User: The target is a thioesterase, or possibly one domain of it, from an unclassified member of the Opitutaceae: MDVNRHANNIVYLRWVQDAAISHWRAAVDRATADAIAWVVARHEIDYKKPAFAGDVLVVRTWVEAMSAVTSERHCAIFRESDGQLLAQVRTVWCAVNPATGRPRRLPAGLDGTFVKVTSG
The starting binder is a 119-residue nanobody: EVQLVESGGGVVQPGGSLRLSCAASGSLPNIEVSAWYRQAPGKQRELVALITRNDNTYSADSVKGRFTISRVNAKDTVYLQMNSLRPEDTALYYCYMLEDEGDESYEYWGQGTLVTVSS
What is the site like?

Reply: On the target, strands contribute V39, V40, A41, R42, T70, V92 and C94, while loops contribute S67 to V69, T100 to P103, and R105. The site thus mixes small nonpolar side chains, hydroxyls and positive charges. Both chains are numbered sequentially, with no antibody scheme. Every structure, gain, loss and tie described here is a computational estimate, not a measurement.

Each candidate carries mutations in the nanobody and is compared with the parent, the best design so far. The starting parent cannot be placed reliably on the target.

User: What does N56T/Y96H/E104D/S105Q do?

Reply: It is predicted to be damaging. These mutations alter one residue in CDR2 and three in CDR3. Neither candidate nor parent has a dependable pose, so contacts cannot explain the decline, and no single mutation can be blamed.

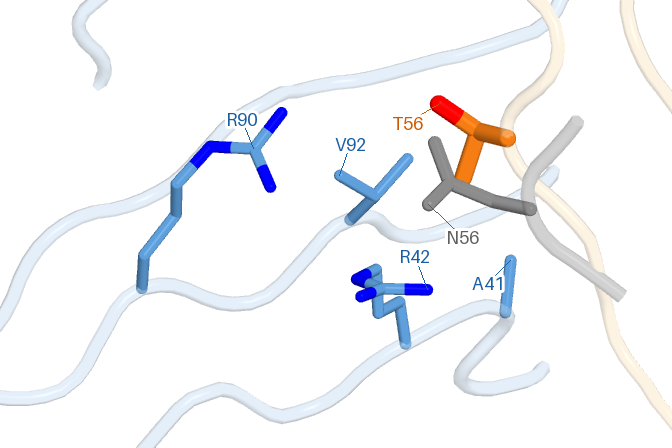
N56T is shown with target A41, R42, R90 and V92, with the old side chain gray, the new one orange and target residues blue. These views use one predicted model apiece and draw its polar contacts as dashes; only those that persist from model to model count as bonds in the text.

User: And L50F?

Reply: That is predicted to be neutral. An aromatic ring replaces a branched aliphatic side chain in CDR2, but the placement stays uncertain and the parent is kept.

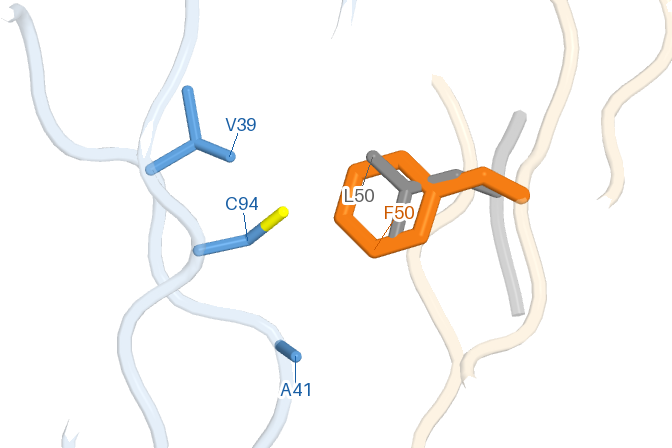
L50F is shown with target V39, A41 and C94.

User: How does L50E/T52S/N56D/L98T fare?

Reply: It is inferior by the score. CDR2 gains two acids and loses a methyl group, while CDR3 trades a leucine for a smaller, polar residue. Losing nonpolar surface could matter, but there is no trustworthy pose to check that against.

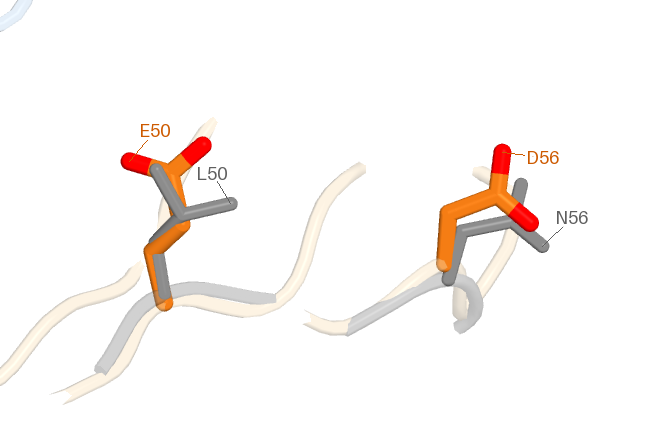
N56D and L50E are shown with the old binder overlaid on the new pose and no target residue near enough to draw.

User: What about L98G?

Reply: The mutation is computed to be unfavorable. Glycine removes this CDR3 side chain and loosens the backbone. Either effect might contribute, though the interface remains undefined.

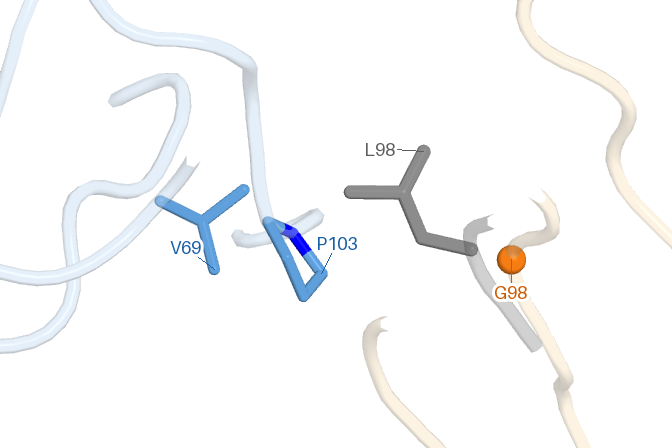
L98G is shown with target V69 and P103.

User: What happens with S105A?

Reply: This candidate is predicted to be deleterious. It loses only a hydroxyl in CDR3, which hints that the group is useful, but neither model reliably identifies a partner for it.

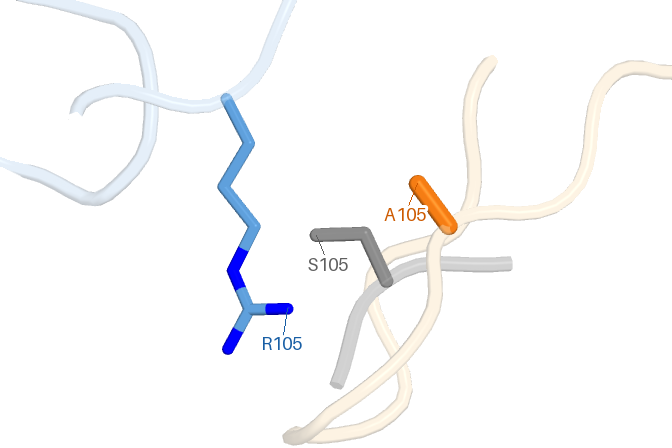
The binder's S105A is shown with target R105.

User: And V33Q?

Reply: By the score, it is inferior. A compact hydrophobic residue in CDR1 becomes longer and polar. The position may prefer nonpolar chemistry, although the poses are too uncertain to show why.

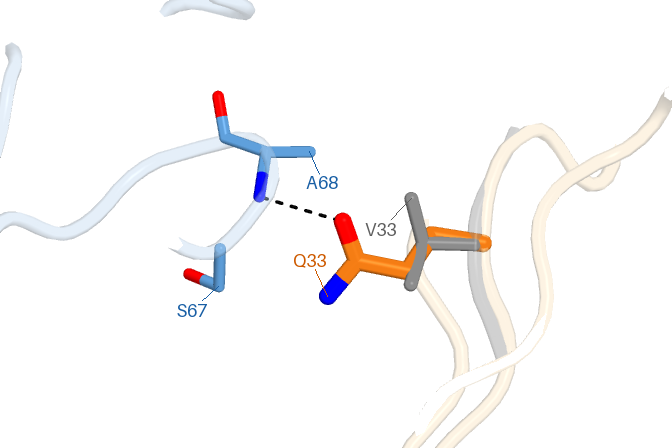
V33Q is shown with target S67 and A68, with the old binder overlaid on the new pose.

User: What is the result for E107S?

Reply: It is computed to be unfavorable. CDR3 gives up a negative charge that could complement the target's arginines. That is only an inference, since no firm contacts are available.

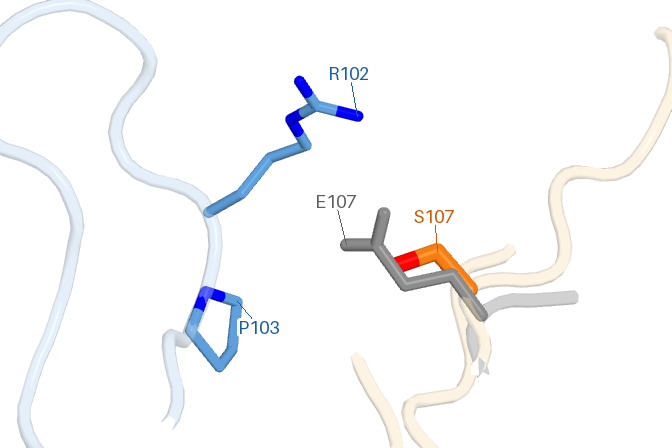
E107S is shown with target R102 and P103.

User: How about T52A/T57V/L98M/D100E?

Reply: The combination is predicted to be damaging. CDR2 loses two hydroxyls, and CDR3 gains a more flexible hydrophobic residue and a longer acid. These are fairly conservative changes, and the still unsettled pose offers no explanation.

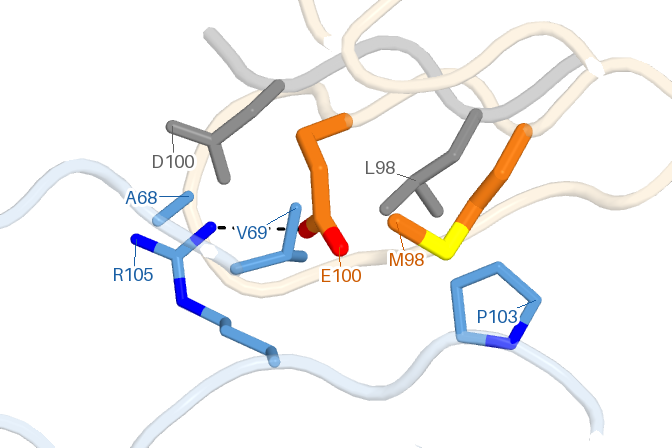
D100E and L98M are shown with target A68, V69, P103 and R105.

User: What does E32Q/G102E/S105W/E107K give?

Reply: A candidate that is inferior by the score. It neutralizes an acid in CDR1, while CDR3 gains an acid, a bulky ring and a charge reversal. With no credible placement, their effects cannot be separated, and the starting sequence remains the parent.

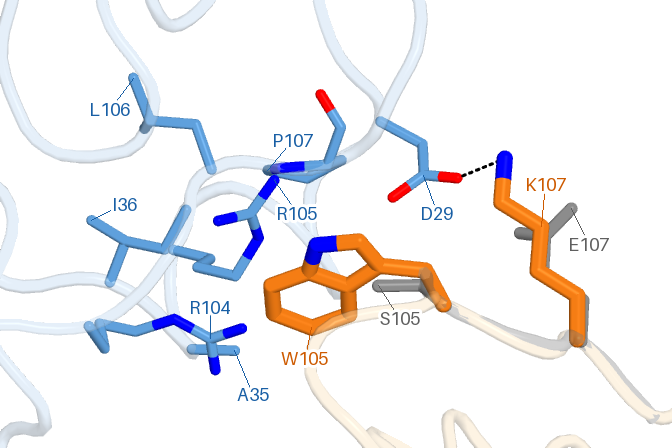
S105W and E107K are shown with target D29, A35, I36 and R104 to P107, with the old binder overlaid on the new pose.

User: And T57W?

Reply: It is predicted to be strongly advantageous, and becomes the parent. The nanobody now adopts a defined pose, in which W57 of CDR2 forms a backbone-to-backbone hydrogen bond with A41 in a target strand. Threonine has the same backbone groups, so this bond alone does not explain the gain. Tryptophan may favor a CDR2 conformation that can meet the strand.

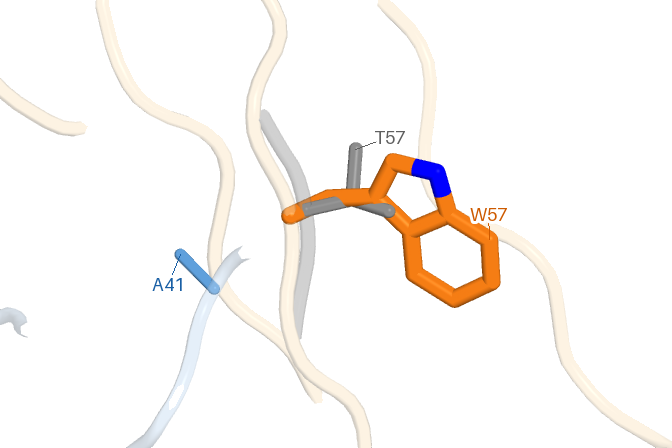
T57W is shown with target A41.

User: What does L50F do in this parent?

Reply: Here it is predicted to be highly deleterious. The parent's L50 rests against target C94, whereas with F50 the whole pose becomes unreliable. The ring may not fit with these particular neighbors. Its earlier neutral result comes from a background with no defined interface to disturb.

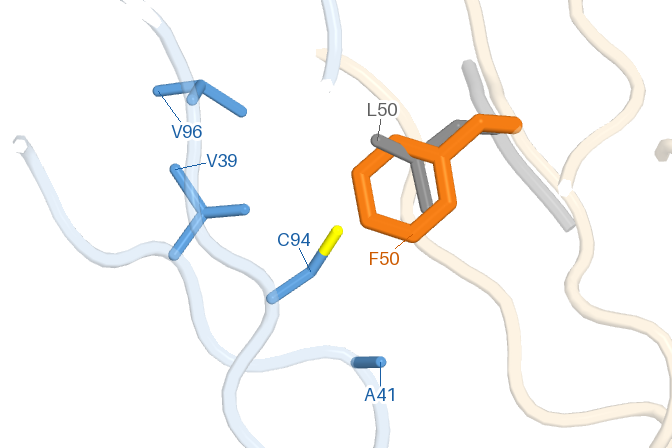
L50F is shown with target V39, A41, C94 and V96.

User: How does V33K/N56S/Y58I/D100L compare?

Reply: It is far inferior by the score, and cannot be placed confidently. In the parent, V33 meets target P103, N56 lies against target A41, R42 and V92, and Y58 covers target V39 and V40. D100 contacts target A68 and forms a salt bridge with target R105. The mutations put a charge at a nonpolar contact, shrink two side chains and remove the bridging acid. Any of these could contribute.

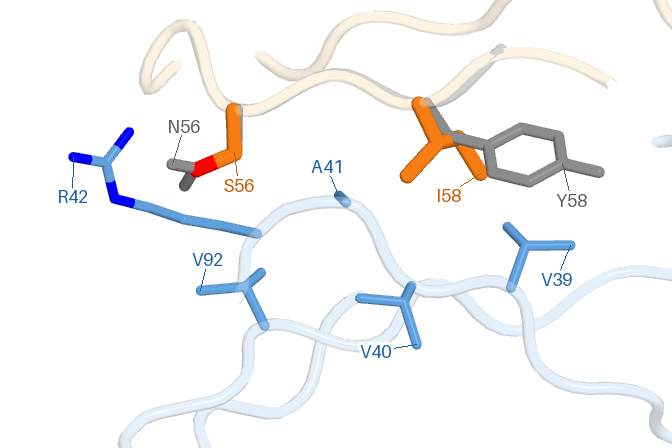
Y58I and N56S are shown with target V39 to R42 and V92, with the candidate overlaid on the parent's pose.

User: What about N56T alone?

Reply: That is computed to be very unfavorable. N56 fits among target A41, R42 and V92, and threonine leaves no dependable pose. Both residues are polar, but threonine branches close to the backbone and lacks the amide, so shape and hydrogen-bonding geometry probably matter here.

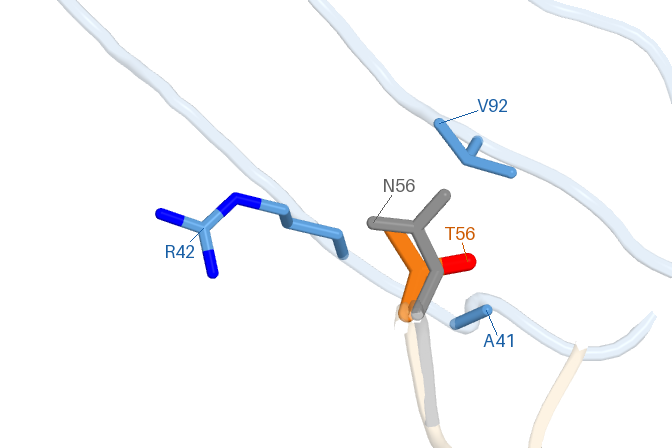
N56T is shown with target A41, R42 and V92.

User: And T52V/L98S/G102S/E107V?

Reply: The set is predicted to be severely damaging, and the pose dissolves into uncertainty. In the parent, T52 grazes target T70, and L98 brushes target V69 and P103. The binder's G102 hydrogen-bonds through its backbone to target R105, while E107 forms a salt bridge with target R102. Valine cannot supply that bridge and serine may restrict the glycine's backbone, but the individual costs are unknown.

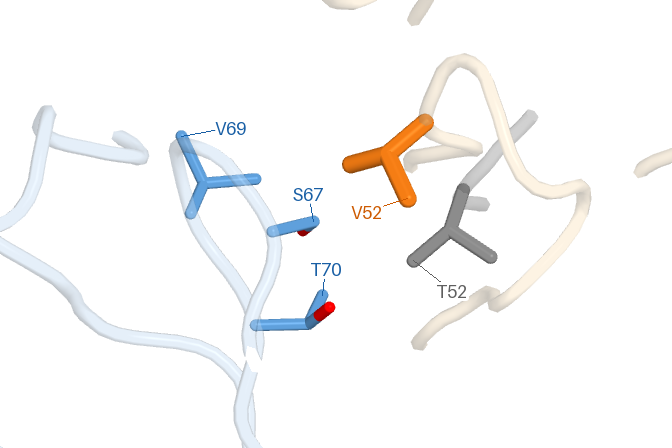
T52V is shown with target S67, V69 and T70.

User: What happens with E107I?

Reply: By the score, it is greatly inferior. Isoleucine cannot replace the salt bridge from E107 to target R102, and no reliable placement remains. Together with E107S, this single mutation suggests that the charge matters, since neither a small polar residue nor a hydrophobic one stands in for it.

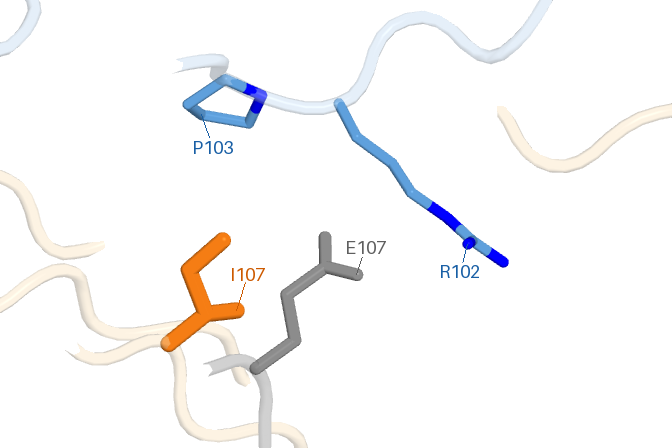
E107I is shown with target R102 and P103.

User: And S105T?

Reply: It is predicted to be beneficial, and is carried forward. The binder's S105 hydrogen-bonds to target R105, whereas T105 makes only glancing contact with that arginine and target A68. Elsewhere, L50 loses its close contact with target C94. These changes do not account for the gain. Threonine keeps the hydroxyl that alanine lacks, and its branching might steady CDR3.

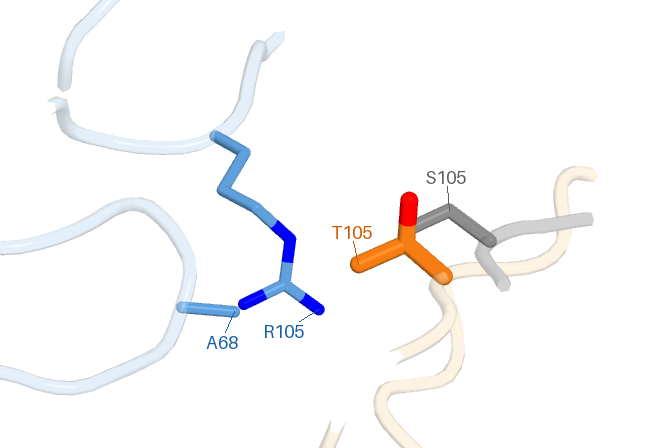
The binder's S105T is shown with target A68 and R105.

User: How does E32D/V33F/L50F/N54G fare?

Reply: It is computed to be favorable, and becomes the parent. In CDR1, D32 keeps the hydrogen bond E32 makes to target S67 and adds bonds to the backbone of target A68 and V69. F33 extends the valine's contact with target P103 to V69 and C94.

In CDR2, L50 only skims target V39, C94 and V96, while F50 sits firmly against V39, A41 and C94. N54 has no persistent contact, and G54 lightly touches target R42. Elsewhere, T52 settles against target T70, and D100 gains a hydrogen bond to the backbone of target A68.

The two rings plausibly fill the nonpolar patch better, but no mutation can be credited individually. Given its earlier results, F50 appears to depend on its surroundings.

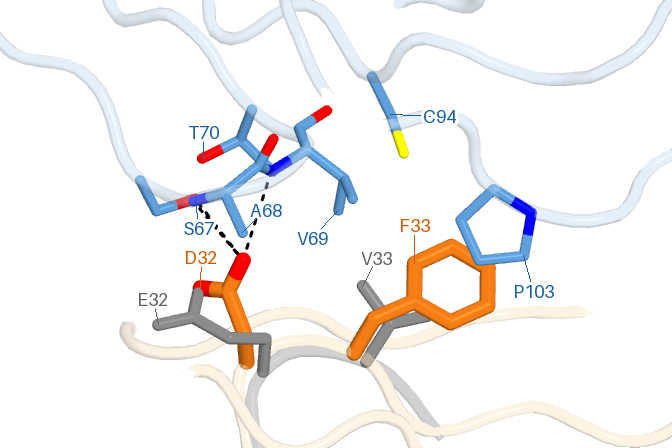
V33F and E32D are shown with target S67 to T70, C94 and P103.

User: What about F33S/Y58V/D100Y/E107D?

Reply: This candidate is predicted to be strongly deleterious, with no trustworthy pose. It removes the F33 ring from target V69, C94 and P103, and the Y58 ring from target V39. Bulky tyrosine replaces D100, which contacts target A68 and hydrogen-bonds to its backbone. D107 keeps the charge but may be too short to reach target R102 as E107 does. Which change matters most is unresolved.

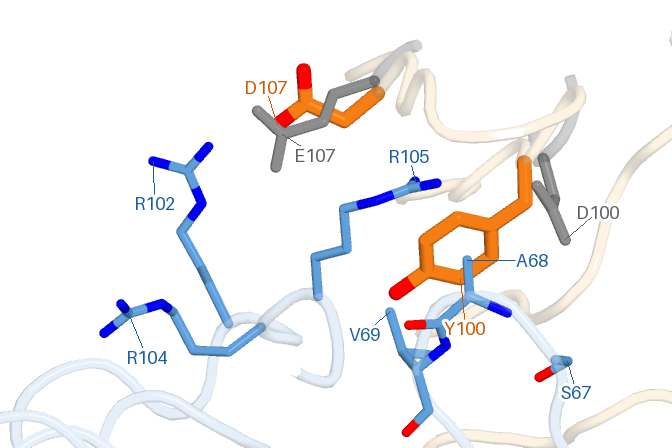
D100Y and E107D are shown with target S67 to V69, R102, R104 and R105, with the candidate overlaid on the parent's pose.

User: Which design is best overall?

Reply: The one carrying E32D/V33F/L50F/N54G/T57W/S105T is far superior to the start by the score, although its modelled interface is only moderately confident.
Its sequence is: EVQLVESGGGVVQPGGSLRLSCAASGSLPNIDFSAWYRQAPGKQRELVAFITRGDNWYSADSVKGRFTISRVNAKDTVYLQMNSLRPEDTALYYCYMLEDEGDETYEYWGQGTLVTVSS

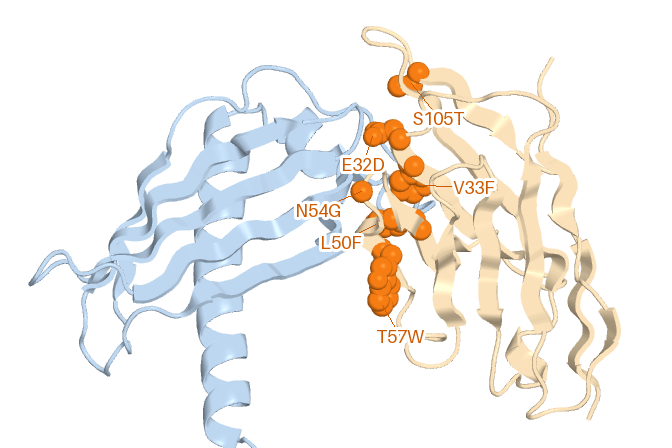
The final complex is shown with the target pale blue, the binder pale orange and side chains that differ from the start as orange spheres.

User: What does this target want from a binder?

Reply: The predictions favor nonpolar coverage bordered by well-placed polar groups. The binder's F33, F50, Y58, Y96 and L98 together cover target V39, A41, V69, C94 and P103. Beside them, W57 bonds backbone to backbone with target A41, and the amide of N56 suits a spot where it hydrogen-bonds to target R42.

Around the target's S67 to T70, the models favor short acids at binder positions 32 and 100, with T52 alongside. Target R102 pairs with E107 and also meets the framework aromatics Y37 and W109, with Y37 hydrogen-bonding to the backbone of target G101. The binder's G102 offers its backbone to target R105. Threonine is preferred at binder position 105, for reasons the contacts leave open.

Single mutations argue against removing the charge of E107, putting threonine at 56 or alanine at 105, and substituting glutamine at 33 or glycine at 98, though several of these comparisons lack a reliable pose. The predictions also caution against enlarging position 50 in isolation, since phenylalanine there is favored only as part of a combination.